Antibody Fv variants against a DNA-binding protein from Enterobacteriaceae

The target is an Enterobacteriaceae DNA-binding protein: MLRQSDINQAFRESILRNSKGYQYLHTRDFVSSLVCRGIHLSYSEANRWIERYQSCFADKTPDHTENRLWILRNMGRVM

The starting Fv, with heavy (HC) and light (LC) chains each numbered sequentially, is: VH: QITLKESGPTLVKPTQTLTLTCTFSGFSSRNQVIQGSWIRQPPGKALEWLASINRRDDKYNNPSLKSRLTVTKDTSKNQVVLTMTNMDPVDTATYYCARVAITLSDKPLLDIWGQGTLVTVSS VL: DIQMTQSPSSLSTSVGDRVTITCRASQDISKFLAWYQQKPGKAPKLLIYAADRLESGVASRFSGSGSGTDFTFTISSLQPEDVATYFCQQYNNDLLTFGQGTKLEIK

All structures and changes in binding are computed predictions, and none has been checked by measurement.

The first candidate carries HC Ser28→Gly/Arg99→His, and predicted binding worsens. In the starting design, HC Ser28 grazes target Cys36, while HC Arg99 in CDR-H3 hydrogen-bonds to the backbone of target Val35 and rests against Gly38. Histidine may be too short to keep that bond, but the candidate cannot be placed reliably and the effects of the two mutations cannot be separated.

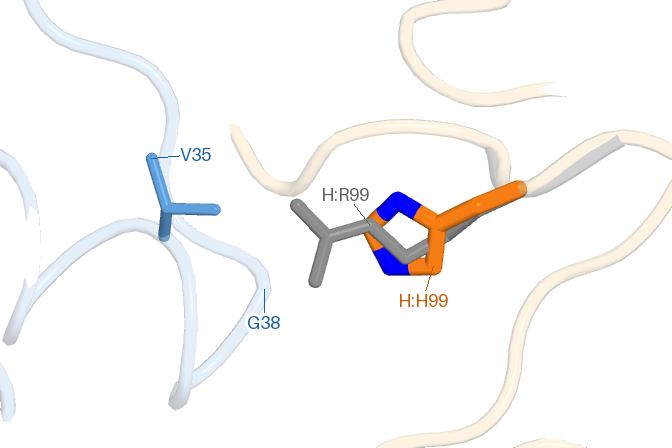
HC Arg99→His is overlaid on the earlier pose near target Val35 and Gly38, with the old side chain gray, the new one orange and target residues blue. In every panel, a dashed line is a polar contact in that particular model; a bond that most other predictions lack is treated as absent in the text.

According to the prediction, the HC Arg99→Gly variant binds worse than the incumbent, which is still the starting design. No dependable complex emerges, but glycine removes the whole side chain that reached target Val35 and Gly38. This single mutation suggests that the arginine matters in its own right.

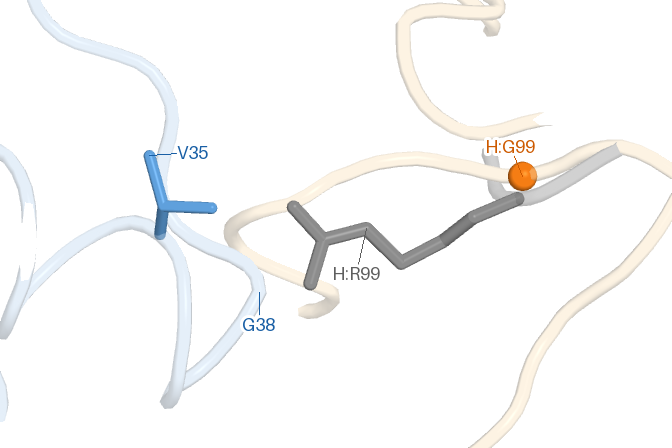
HC Arg99→Gly is overlaid on the earlier pose beside target Val35 and Gly38.

With LC Glu55→Gln, the complex is expected to form less readily. LC Glu55, in CDR-L2, lies against target His40 and hydrogen-bonds to it. Glutamine is similar in size but neutral, so the carboxylate is probably the better partner for the histidine, although the candidate's geometry is uncertain.

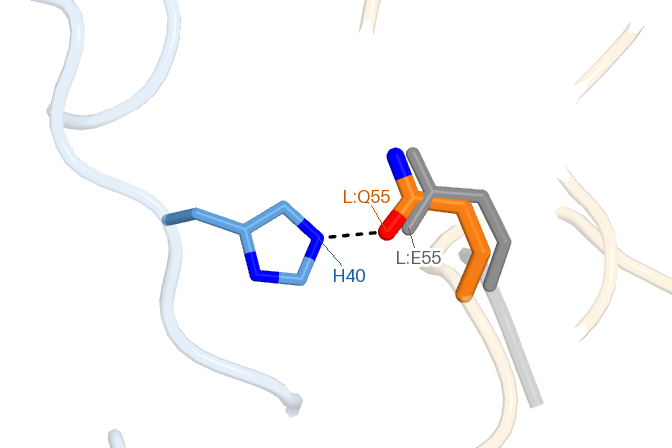
LC Glu55→Gln is shown with target His40.

For HC Leu104→Val/Asp106→Trp, computed binding declines. In CDR-H3, HC Leu104 contacts target Leu2, Leu41 and Glu45, and HC Asp106 brushes target Met1. Valine may fall short of the target's leucines, or tryptophan may crowd its N-terminus. Without a trustworthy model of the complex, neither explanation can be preferred.

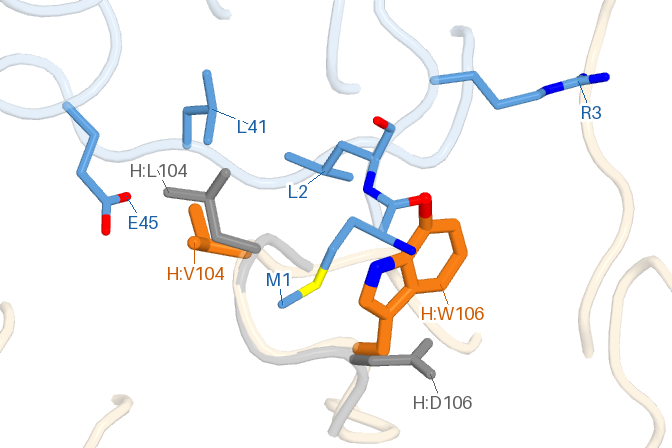
HC Leu104→Val/Asp106→Trp is shown with target Met1, Leu2, Arg3, Leu41 and Glu45.

The prediction has the HC Asn54→Asp/Arg56→Asp variant binding better than the incumbent. In CDR-H2, HC Arg56 only skimmed target Met1, whereas Asp56 forms a salt bridge with target Arg3. HC position 54 makes no lasting contact in either form. Nearby, HC Arg55 now lies against target Arg3 and pairs with target Asp6, and HC Ser29 gains a hydrogen bond to target Arg37. LC Arg53 is no longer near the like-charged target Arg48, while LC Ser56 loses contact with target Tyr43. A less positive loop plausibly suits target Arg3, though neither mutation is tested alone. Both are carried forward.

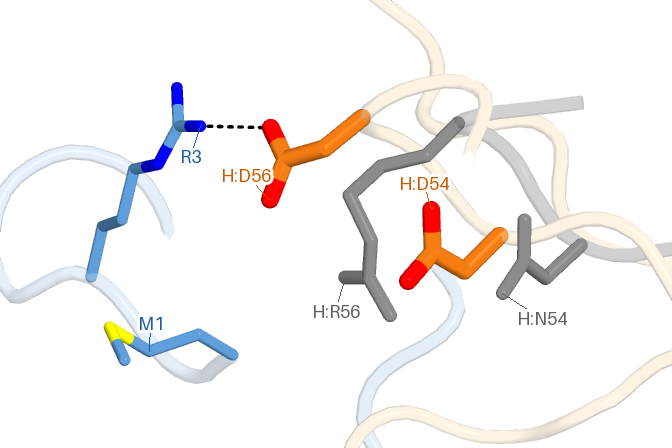
HC Asn54→Asp/Arg56→Asp is shown with target Met1 and Arg3.

If the new incumbent undergoes HC Ser28→Ala, the complex is predicted to form about as readily. This CDR-H1 serine has only marginal contact with target Glu13 and Cys36, and alanine has none that persists. The hydroxyl therefore appears to contribute little, and the incumbent stays unchanged.

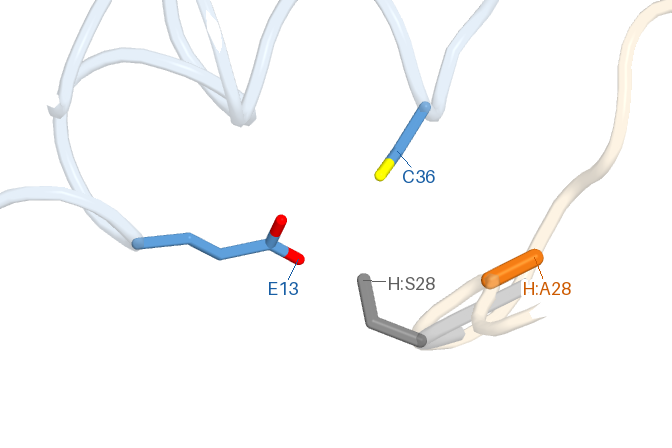
HC Ser28→Ala is shown with target Glu13 and Cys36.

The next mutation is HC Ile102→Leu, and modelled binding improves. The CDR-H3 isoleucine sat against target Leu2, Gly38 and Ile39, with main-chain hydrogen bonds to Gly38 and His40. Leucine contacts target Leu2, Asp6 and Ile39 and keeps the bond to Gly38. Elsewhere, HC Arg99 adds a hydrogen bond to the backbone of target Cys36, HC Asp111 bonds to target His40, and LC Arg53 forms a salt bridge with target Glu45. Some packing is lost, between HC Leu104 and target Glu45 and from HC Leu109 and LC Glu55 onto target His40. Moving the side-chain branch away from the backbone may let the loop settle more favorably while staying hydrophobic. This candidate becomes the incumbent.

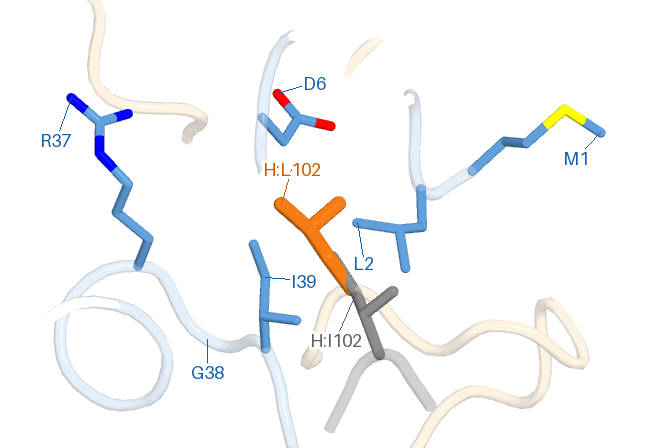
HC Ile102→Leu is shown with target Met1, Leu2, Asp6, Arg37, Gly38 and Ile39.

By the prediction, the HC Leu102→Thr variant binds far worse than the incumbent. Threonine still touches target Leu2 but gives up Asp6 and Ile39, and HC Leu104 shifts from target Leu2 to Glu45. A restored main-chain bond to target His40 and new contacts from HC Asp106 to target Leu2 do not compensate. Threonine branches like isoleucine but is smaller and polar, so the order of the three residues suggests that both hydrophobic bulk and shape matter.

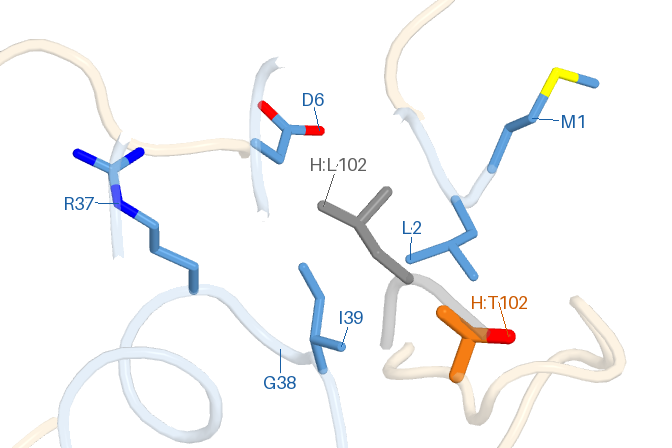
HC Leu102→Thr is shown with target Met1, Leu2, Asp6, Arg37, Gly38 and Ile39.

With HC Ala101→Arg/Thr103→Asp, the complex is expected to form much less readily. These positions flank HC Leu102, with the alanine lightly touching target Gly38 and His40 and the threonine grazing target Leu2. Added bulk or charge could disturb the close approach of the two backbones. No reliable structure is available to show this, and either mutation could be responsible.

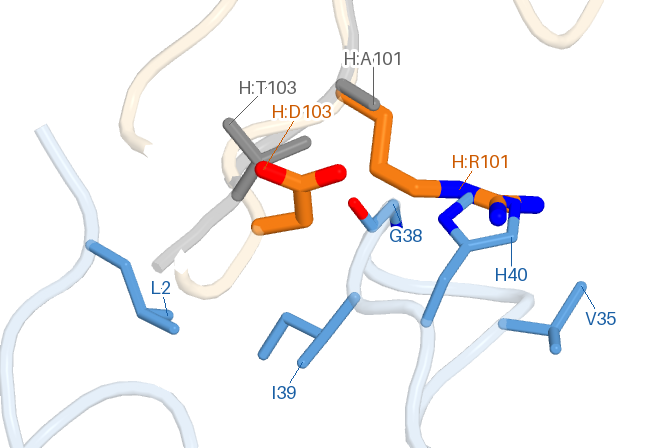
HC Ala101→Arg/Thr103→Asp is overlaid on the earlier pose with target Leu2, Val35, Gly38, Ile39 and His40.

For HC Arg55→Trp/Arg99→Gln, predicted binding falls sharply. In the incumbent, HC Arg55 bonds to the backbone of target Met1, forms a salt bridge with Asp6 and lies against Arg3 despite their like charges. HC Arg99 bonds to the backbone of target Val35 and Cys36. Tryptophan cannot supply the salt bridge, and glutamine is shorter than arginine and uncharged. Both sites may suffer, though the candidate's binding mode is unresolved.

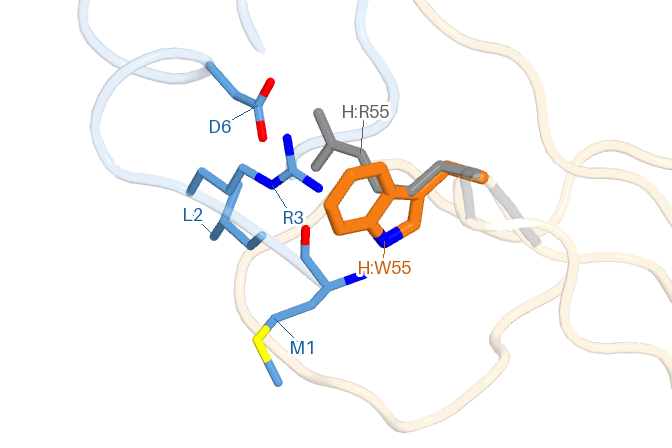
HC Arg55→Trp is overlaid on the earlier pose with target Met1, Leu2, Arg3 and Asp6.

The HC Ala101→Tyr variant is computed to bind far worse than the incumbent. Alanine's contact with target Gly38 and His40 is faint, but that need not mean there is room beside it. Although the candidate has no credible placement, crowding is a reasonable inference and would also fit the earlier candidate with arginine here.

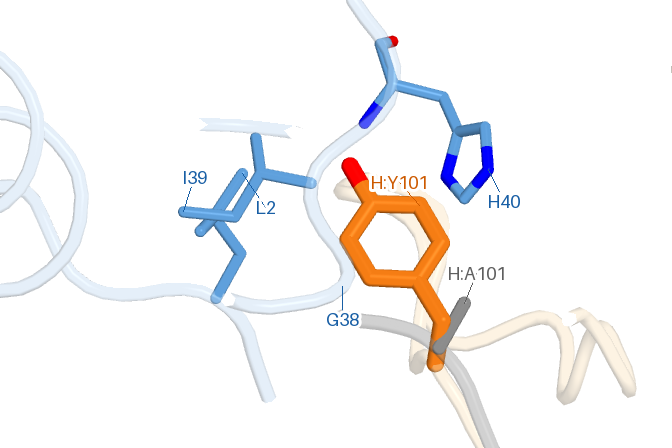
HC Ala101→Tyr is overlaid on the earlier pose with target Leu2, Gly38, Ile39 and His40.

If the binder undergoes HC Val33→Arg/Leu104→Met, the complex is predicted to form less readily. HC Val33, in CDR-H1, just reaches target Asp6, and its replacement puts a positive charge near target Arg3. Methionine extends the contacts of HC position 104 from target Leu2 to Leu41 and Glu45 as well, and HC Leu102 gains a main-chain bond to target His40. In CDR-H1, HC Arg30 pairs with target Glu13 but approaches the like-charged Arg37. HC Ser29 loses its hydrogen bonds to both of those residues, and HC Asn31 loses its backbone bond to target Arg37. Repulsion and lost bonds may outweigh the extra packing, but methionine's own effect is unknown.

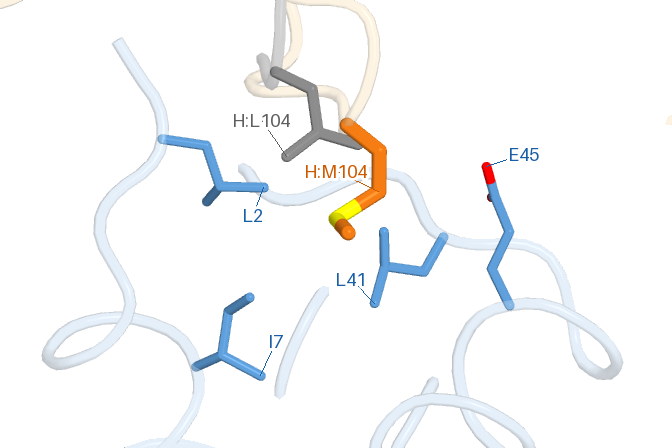
HC Leu104→Met is shown with target Leu2, Ile7, Leu41 and Glu45.

The next candidate carries HC Asp56→Met/Arg99→Phe, and modelled binding worsens greatly. Methionine cannot keep the salt bridge to target Arg3, and the phenylalanine ring cannot donate hydrogen bonds to the backbone of target Val35 and Cys36. The new complex is not modelled with confidence, but nonpolar side chains seem poorly suited to at least one of these sites.

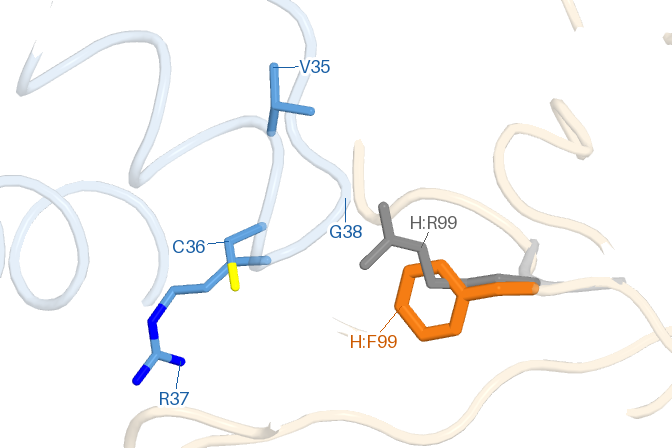
HC Arg99→Phe is overlaid on the earlier pose with target Val35, Cys36, Arg37 and Gly38.

According to the prediction, the HC Asp106→Gly variant binds better than the incumbent. The aspartate rested against target Met1 and hydrogen-bonded to its backbone, whereas glycine hardly reaches it, so the contacts do not explain the gain. Glycine might relieve strain in CDR-H3 or avoid the cost of partly burying a charge. The mutation is kept.

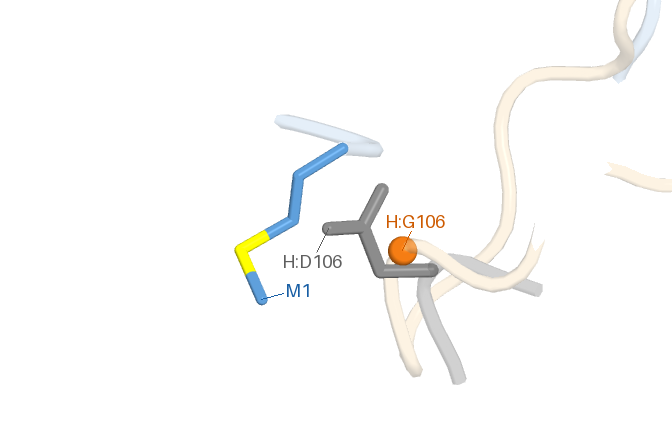
HC Asp106→Gly is shown with target Met1.

With HC Arg99→Gly on this incumbent, the complex is expected to form far less readily. Glycine has no side chain to bond to the backbone of target Val35 and Cys36, and no convincing complex is obtained. The penalty exceeds that of the same mutation in the starting design, perhaps because the arginine now also engages target Cys36.

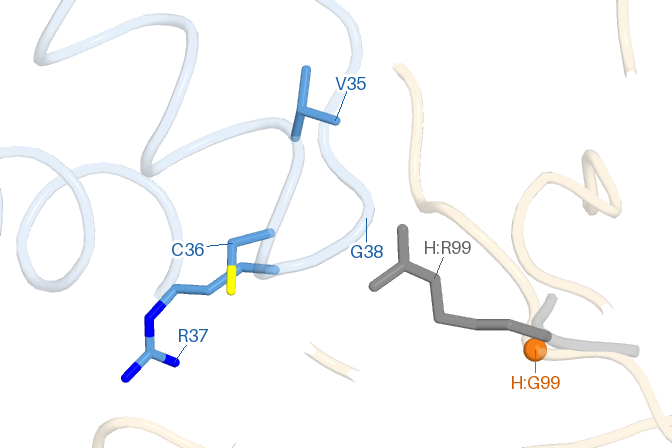
HC Arg99→Gly is overlaid on the earlier pose with target Val35, Cys36, Arg37 and Gly38.

The best design overall carries HC Asn54→Asp/Arg56→Asp/Ile102→Leu/Asp106→Gly with an unchanged LC. It is predicted to bind far better than the starting Fv, through an interface modelled with moderate confidence. Its sequence is: VH: QITLKESGPTLVKPTQTLTLTCTFSGFSSRNQVIQGSWIRQPPGKALEWLASIDRDDDKYNNPSLKSRLTVTKDTSKNQVVLTMTNMDPVDTATYYCARVALTLSGKPLLDIWGQGTLVTVSS VL: DIQMTQSPSSLSTSVGDRVTITCRASQDISKFLAWYQQKPGKAPKLLIYAADRLESGVASRFSGSGSGTDFTFTISSLQPEDVATYFCQQYNNDLLTFGQGTKLEIK

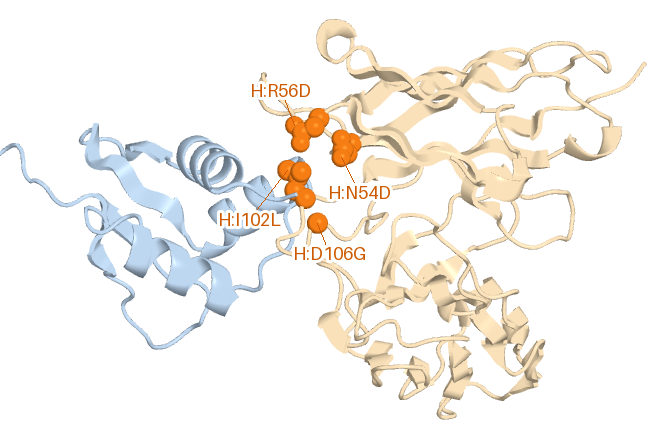
The final complex is shown with the target pale blue, the binder pale orange and side chains that differ from the start as orange spheres.

The predictions favor a binder whose CDR-H3 pairs with the target's backbone at Gly38 and Leu2 and sets hydrophobic side chains against target Leu2 and Ile39. Leucine is the best residue tried at HC 102, with HC Leu104 also covering target Leu2. HC 99 calls for arginine, a long hydrogen-bond donor that reaches the backbone of target Val35 and Cys36. Small residues are preferred at HC 101 (alanine) and HC 106 (glycine), while HC 28 accepts serine or alanine.

Around this core, the predictions favor complementary polar groups. An acidic CDR-H2 places HC Asp56 against target Arg3 while keeping HC Arg55 for target Asp6. LC Glu55 and HC Asp111 meet target His40, and LC Arg53 meets target Glu45. The changes to avoid are replacing HC Arg99, neutralizing LC Glu55, enlarging HC Ala101 and putting a small polar residue at HC 102. Extra positive charge near target Arg3 also looks unfavorable, although that evidence comes only from paired mutations.